Student: What surface does the nanobody cover on this archaeal calcineurin-like phosphoesterase domain protein?

Target: MFRYRRKILFEIRKDDWIISDTHFFHNNIIKYCGRPQNHDDLMIYNWNRLVQPSNRIIHGGDLLWSAKDKFLEILPMLRGEKFILVGGNHDKGKRKFIESCGFTFLEEKDLTYNKDGIRILFTHRPIIDNRKIFRGNNVYNVHGHIHEKSMESSKYINICVEHYNYRPIQFSEILKRIRRSKNGSRRC

Starting nanobody: QVQLQESGGGLVQAGGSLRLSCAVSGSGFTILLGGWYRQAPGKQREFVASILSDGYTAYRDSVKGRFTISRDNAKNTVYLQMNSLKPEDTAVYYCNANVRGLWDGGEASKYWGQGTQVTVSS

This is the structural model for those sequences.
Amino acid sequence: MFRYRRKILFEIRKDDWIISDTHFFHNNIIKYCGRPQNHDDLMIYNWNRLVQPSNRIIHGGDLLWSAKDKFLEILPMLRGEKFILVGGNHDKGKRKFIESCGFTFLEEKDLTYNKDGIRILFTHRPIIDNRKIFRGNNVYNVHGHIHEKSMESSKYINICVEHYNYRPIQFSEILKRIRRSKNGSRRC
Amino acid sequence: QVQLQESGGGLVQAGGSLRLSCAVSGSGFTILLGGWYRQAPGKQREFVASILSDGYTAYRDSVKGRFTISRDNAKNTVYLQMNSLKPEDTAVYYCNANVRGLWDGGEASKYWGQGTQVTVSS
Repeated sequence: MFRYRRKILFEIRKDDWIISDTHFFHNNIIKYCGRPQNHDDLMIYNWNRLVQPSNRIIHGGDLLWSAKDKFLEILPMLRGEKFILVGGNHDKGKRKFIESCGFTFLEEKDLTYNKDGIRILFTHRPIIDNRKIFRGNNVYNVHGHIHEKSMESSKYINICVEHYNYRPIQFSEILKRIRRSKNGSRRC
Repeated sequence: QVQLQESGGGLVQAGGSLRLSCAVSGSGFTILLGGWYRQAPGKQREFVASILSDGYTAYRDSVKGRFTISRDNAKNTVYLQMNSLKPEDTAVYYCNANVRGLWDGGEASKYWGQGTQVTVSS
């Protein structure tokens, strides 16, 4: 017997923490993306020094590669009251495992922000259909997937750990960066 | 309110056995993951074992073959059977659980127990 479950719609908050593309215990990512050898320990350290026990943390996808046992070893040491994950390329086949780890597993459309003249589209991969991004002056794309690489427009906010010294970033800091880019850097 | 209560700790001679229990009290939830961790004086808390709702288990290498984690969903209880105990197993053992509420849209919450002392004498 299947039971219908009510869909959860999440509005992101200024004090939420965001991290993406951690690839916990994925050794090949070190070479692929130029990560430090201790990237797992560095991400765990930064997570725990920044995230408070009462905070929420939102993962932008690609949580781990294949090392379920190693992830289960560190899981209860990760700080945060609520864990949310927007599914990435490598997460979809692991949804039941990720949910068992205490993550609320979201589709991209379920994570929302539309306040104060800023609308954010949350996706794992950057939106390549320019009409969605450039249709309005107030639309921004917060995304992961491309690791150390960057999209060429300030309408894109890459949240992969490679851009933030392997730490979570608070959503209020993302909003500040958007406001600075919206007001424009002056041409030199 | 969800509460975790460990029991079954105590003093035992090396080579002996203990069975720890972690009863998850309250209503309106399912246990997604149950786990056991331990902490000896002056050391960091370390992973011992986990069991997921589908029966998948994981163990610290040093306890494989000696310890067995299991669960009883009808009683909302997670067990750790500890055999062939050694003095280095001496620690406070903590239960950890991730639970999913039936009434709050299925959000998961994480809980720790207060701990139970296990002392293995030579």

Tutor: It covers a helical patch running from the target's Asp69 to Met77, a second around Ser100, and neighbouring loops and strands, including Lys82. All structures and outcomes here are computed predictions, not measurements. Numbering is sequential along each chain, with no antibody scheme.

Student: What does L32Q+N98S do to the nanobody?

Tutor: It ranks far worse than the starting parent. In CDR1, Leu32 rests against target Ser100, which glutamine only grazes. In CDR3, the shorter Ser98 loses asparagine's hydrogen bond to the target's Cys101 backbone.

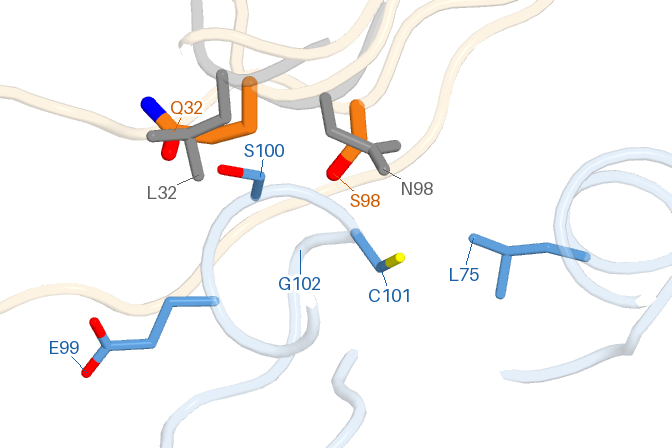
N98S and L32Q near target Glu99, Ser100 and Cys101, with old side chains gray, new ones orange and target residues blue. Only one of the repeated predictions is pictured each time, with dashes for its possible hydrogen bonds; the discussion ignores those that don't recur across predictions.

Student: And N96Y+E107L, both in CDR3?

Tutor: This variant is superior by the score and becomes the parent. Tyr96 keeps asparagine's contact with target Pro76. Leu107 gives up glutamate's salt bridge to target Lys82 but lies against that lysine and Thr104, while the binder's Asp104 takes over the bridge. The pair may therefore add nonpolar contact without sacrificing charge pairing.

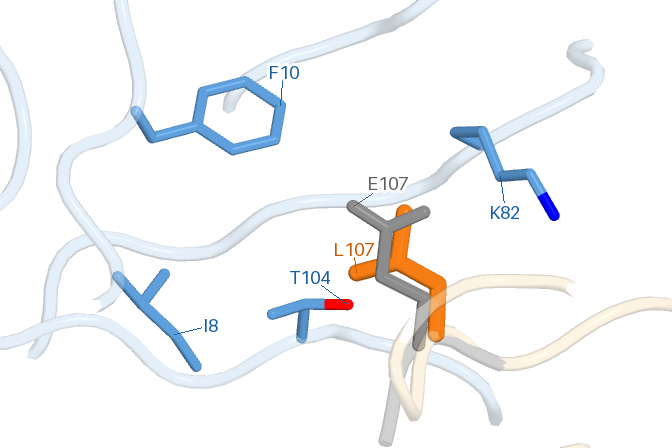
E107L beside target Phe10, Lys82 and Thr104.

Student: What about Y96D+L107F?

Tutor: It is far inferior by the score. No reliable bound arrangement emerges, so there are no new contacts to read. A charge against target Pro76 or a bulky ring by target Lys82 could be responsible.

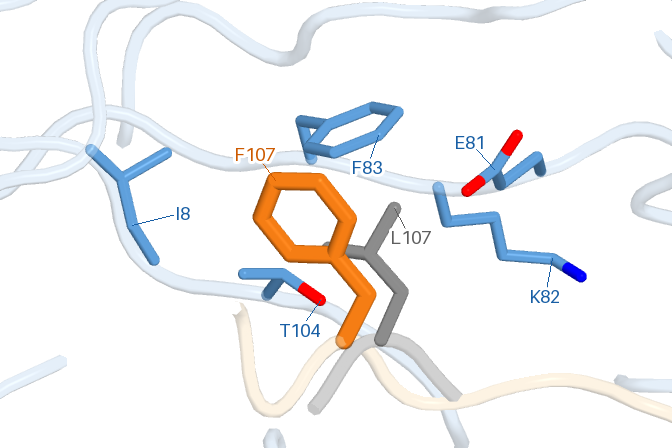
L107F near target Lys82, Phe83 and Thr104.

Student: How does Y56S+Y96H fare?

Tutor: Far worse than the parent. Tyr56 in CDR2 hydrogen-bonds to target Asp69 and leans on Lys68 and Leu72, whereas serine makes no lasting contact. His96 still meets target Pro76, so the visible loss is at 56.

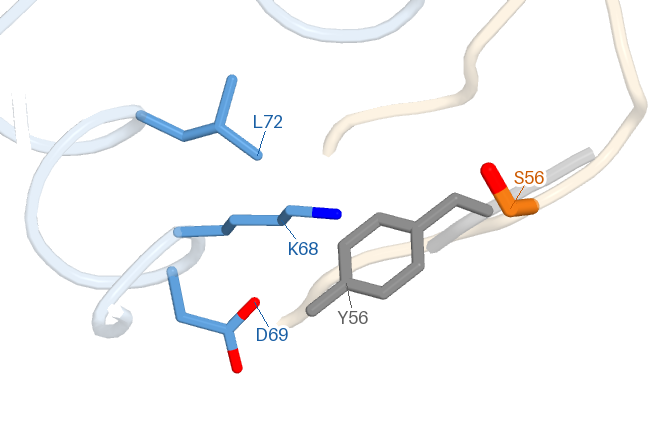
Y56S near target Lys68, Asp69 and Leu72.

Student: L32V+K110Y?

Tutor: The variant ranks far worse. Val32 still touches target Ser100, but Tyr110 in CDR3 settles on target Pro76, abandoning lysine's hydrogen bonds to the Leu78 and Gly80 backbone. The nanobody shifts, and its Asn98 loses its backbone bonds too. That target loop probably suits a flexible, positively charged donor.

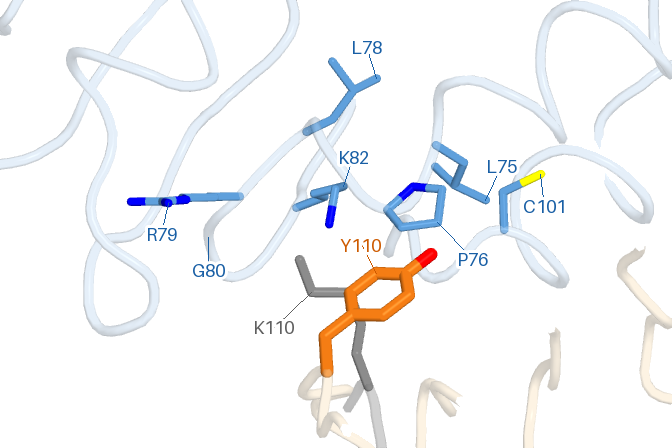
K110Y near target Pro76, Leu78 and Gly80.

Student: What happens with L33V+R100D?

Tutor: By the score, it is far inferior. CDR1's Leu33 skims target Leu72, Leu75 and Ser100, while valine sits against Cys101. Asp100 in CDR3 removes a like-charge approach to target Arg3 but finds no partner. Binder Asn98 loses its bond to target Ser100, though these changes hardly explain so large a drop.

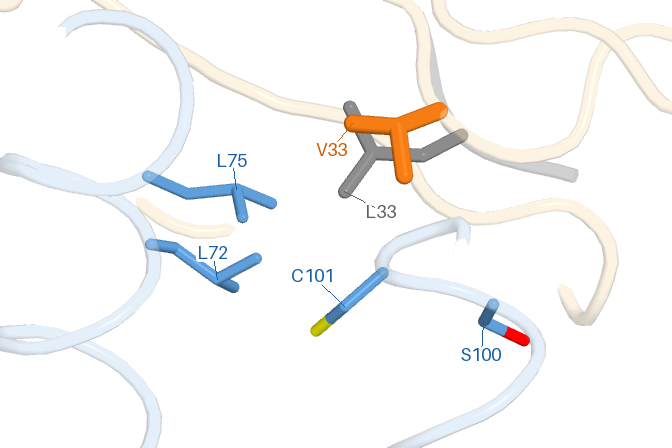
L33V near target Leu72, Leu75 and Cys101.

Student: And S50G+N98Y?

Tutor: That ranks far worse. Neither serine nor glycine at CDR2 position 50 holds a contact. Tyr98 trades asparagine's bonds to the target's Ser100 and Cys101 backbone for contact with Leu75 and Gly102 and a bond to Lys82. Binder Ala108 and Lys110 each lose a hydrogen bond, suggesting that the ring crowds CDR3.

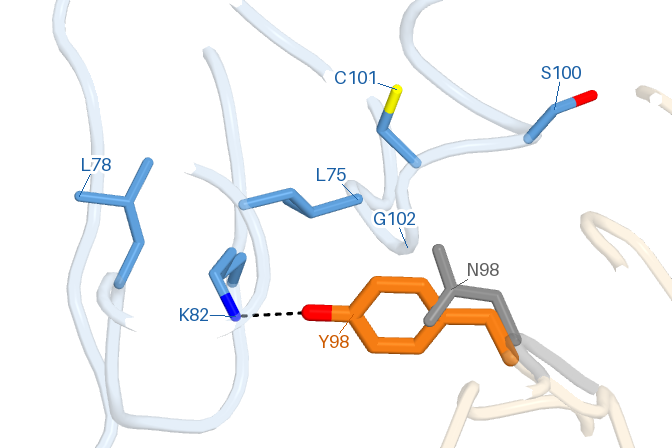
N98Y among target Leu75, Lys82, Cys101 and Gly102.

Student: What of S50T+R100Q?

Tutor: It ranks about level, and the parent stays. Threonine's extra methyl brings contact with target Leu72, and neutral Gln100 ends the like-charge approach to target Arg3. Both look helpful, yet together they bring no net benefit.

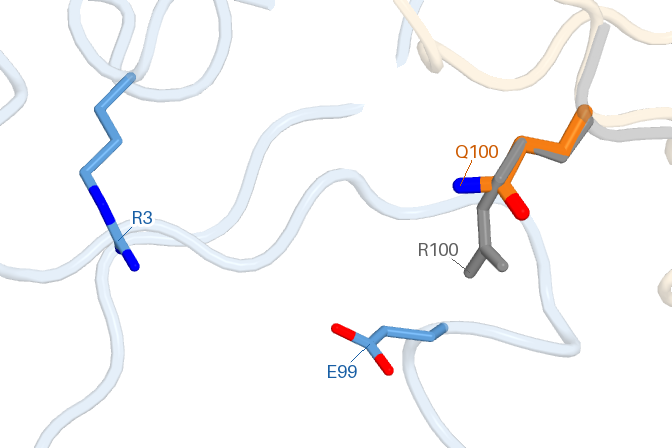
R100Q near target Arg3 and Glu99.

Student: Y56I+L107E?

Tutor: This pair is far inferior by the score. Ile56 keeps none of tyrosine's contacts with target Lys68, Asp69 and Leu72. Glu107 regains its salt bridge to target Lys82, but binder Asp104 loses its own, and leucine's packing goes.

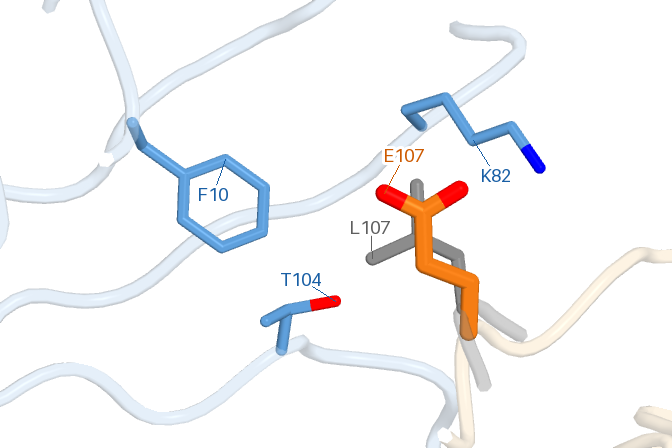
L107E beside target Lys82 and Thr104.

Student: How about two aromatics, L32F+L33Y?

Tutor: They rank far worse. Phe32 extends leucine's contact from target Ser100 to Glu99. Tyr33 reaches further than leucine, meeting target Leu72, Leu75 and Pro76 and bonding to the Leu72 backbone. However, binder Asn98 loses its bond to target Ser100, so the added bulk may disturb the fit.

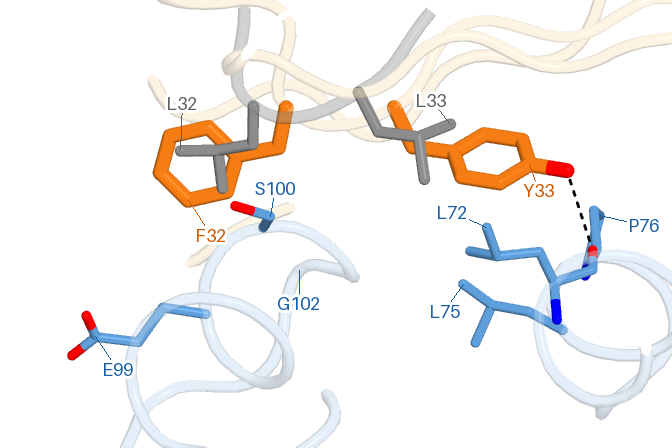
L33Y and L32F near target Leu72, Leu75, Pro76 and Ser100.

Student: And L52R+S53T in CDR2?

Tutor: The result is inferior by the score. Leu52 nestles against target Leu72, Phe97 and Ser100. Arginine keeps Ser100 but lies against Lys96 and near Lys68, a seemingly poor setting for positive charge. Thr53 loses serine's faint touch on target Ser100, and binder Tyr56 loses its bond to target Asp69.

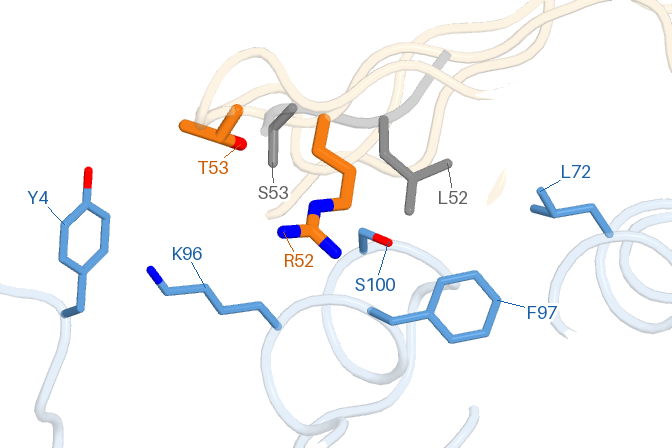
L52R and S53T near target Leu72, Lys96, Phe97 and Ser100.

Student: What does N98A+K110R give?

Tutor: It ranks better and is the new parent. Ala98 surrenders asparagine's backbone bonds, only brushing target Cys101 and Gly102. Arg110 keeps lysine's bonds to the target's Leu78 and Gly80 backbone, adds one to Leu75, pairs main chains with Glu81 and rests on Phe83. Arginine's several donors plausibly outweigh the losses, although the mutations aren't separated.

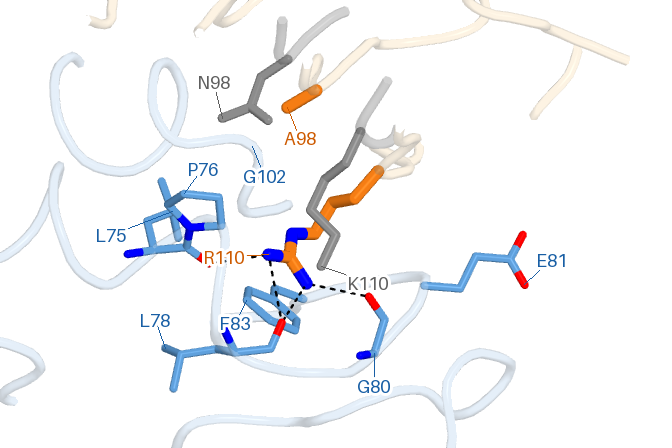
K110R and N98A near target Leu75, Leu78, Gly80 and Gly102.

Student: A58L+S109K?

Tutor: Far inferior by the score. In CDR2, Leu58 adds target Asp69 to alanine's contact with Leu72. In CDR3, Lys109 swaps serine's hydrogen bond to target Lys82 for a salt bridge with Glu81. Leucine beside an acid, or lysine beside lysine, might be costly, but the contacts don't settle it.

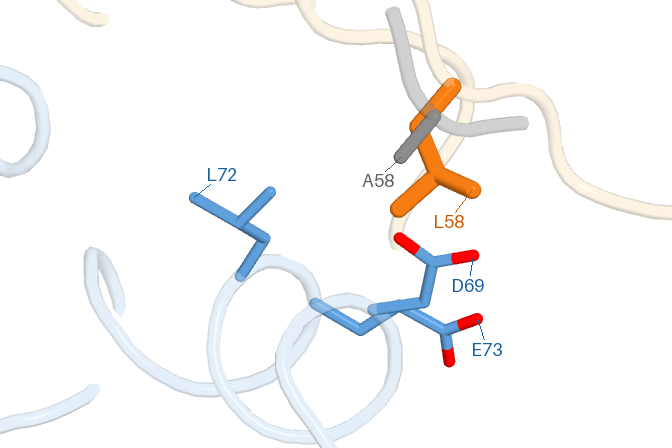
A58L near target Asp69, Leu72 and Glu73.

Student: And Y96W+S109T?

Tutor: This variant is superior by the score, so both mutations carry forward. Tryptophan's broader ring covers target Leu75 as well as Pro76. Thr109 retains the hydroxyl bond to target Lys82 and adds contact with Glu81. Each seems to extend an existing fit.

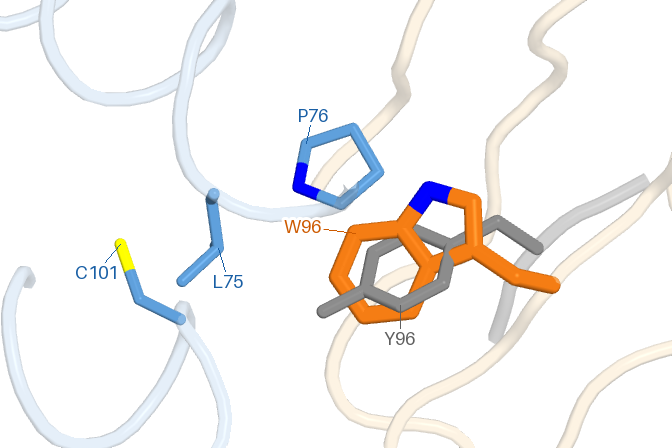
Y96W against target Leu75 and Pro76.

Student: What about L33K+W96N?

Tutor: It ranks far worse. Asn96 keeps target Pro76 but lets go of Leu75. Lys33 presses on target Leu75 and Cys101, which leucine merely skims, probably placing a charge in nonpolar surroundings.

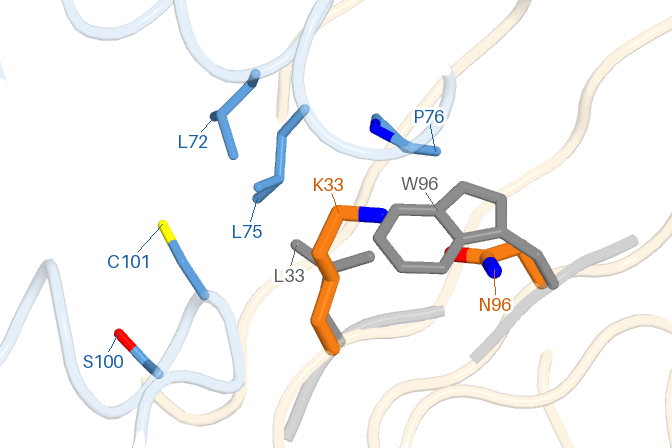
L33K and W96N near target Leu75, Pro76 and Cys101.

Student: L52R+Y56P?

Tutor: The score puts it far below the parent. Arg52 gives up leucine's contact with target Phe97 and again approaches Lys68 and Lys96. Pro56 loses tyrosine's hydrogen bond to target Asp69 and its contact with Leu72.

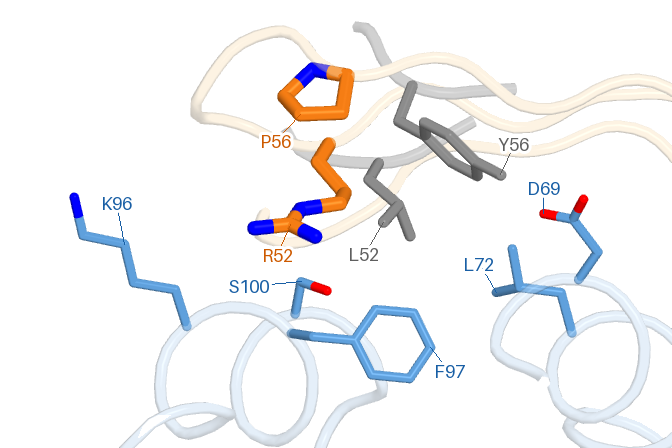
L52R and Y56P near target Asp69, Leu72, Lys96 and Phe97.

Student: How does L33F+Y56L compare?

Tutor: It ranks far worse. Phe33 sits more firmly than leucine on target Leu72, Leu75 and Cys101. Leu56 preserves contact with target Leu72 but cannot hydrogen-bond to Asp69, hinting that nonpolar contact alone is insufficient there.

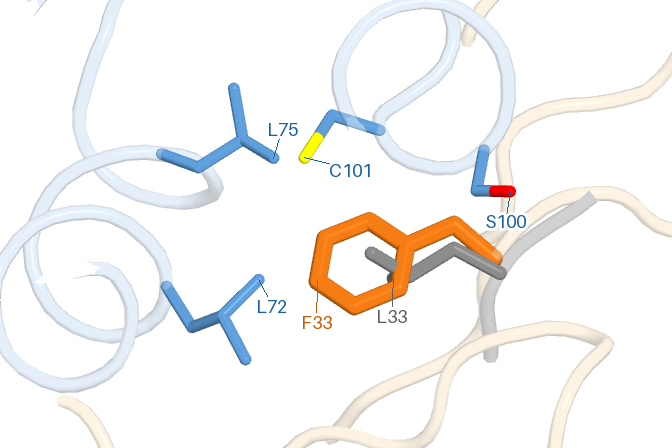
L33F among target Leu72, Leu75 and Cys101.

Student: And W96N+L107E?

Tutor: Restoring these starting residues is far inferior by the score. Asn96 loses target Leu75. Glu107 bridges to target Lys82 but forfeits leucine's contacts with Phe10 and Thr104, and binder Asp104 again loses its bridge. This supports nonpolar side chains here, at least as a pair.

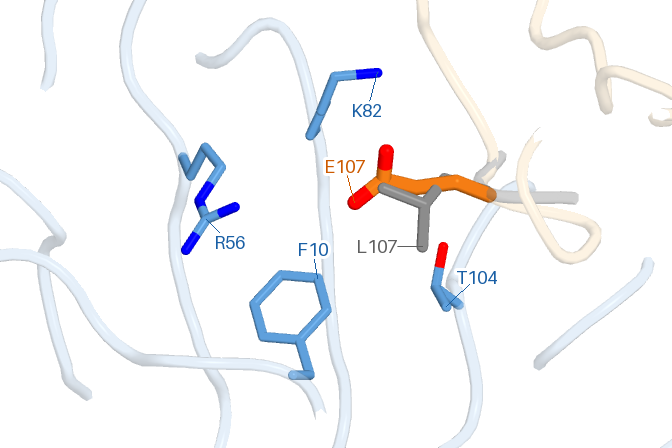
L107E near target Phe10, Lys82 and Thr104.

Student: Which design comes out best?

Tutor: The one carrying N96W+N98A+E107L+S109T+K110R, all in CDR3. It ranks far better than the start, and its predicted interface is confident.

Final nanobody: QVQLQESGGGLVQAGGSLRLSCAVSGSGFTILLGGWYRQAPGKQREFVASILSDGYTAYRDSVKGRFTISRDNAKNTVYLQMNSLKPEDTAVYYCWAAVRGLWDGGLATRYWGQGTQVTVSS

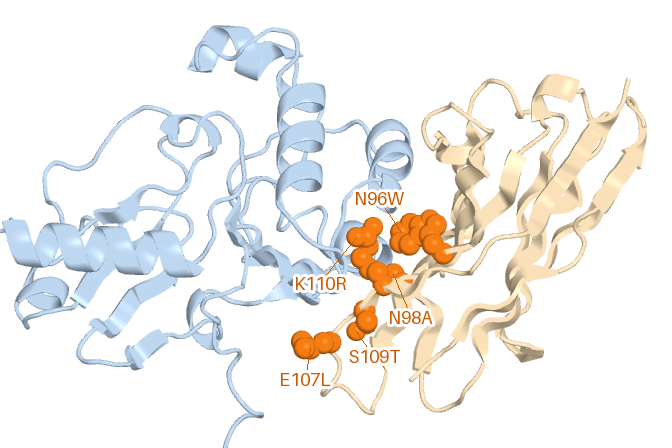
The final complex, with the target pale blue, the binder pale orange and side chains differing from the start as orange spheres.

Student: So what does this target want from a binder?

Tutor: The predictions favor a broad aromatic at binder position 96 over target Leu75 and Pro76, and arginine at 110 bonding to the target backbone from Leu75 to Gly80. Around target Lys82, they favor leucine at 107, aspartate at 104 and a small hydroxyl side chain at 109. Alanine at 98 is accommodated alongside Arg110.

They also favor keeping binder Tyr56 for target Asp69 and Leu72, and leucines at 32 and 52 by target Ser100. The framework's Tyr37, Arg45 and Phe47 cover target Met77, Leu72 and Glu73.

They disfavor variants with aromatics at 32, 33, 98 or 110, positive charge at 33, 52 or 109, a small polar residue at 96, glutamate at 107, or a replacement for Tyr56. Because mutations come in pairs, each single-position preference remains an inference.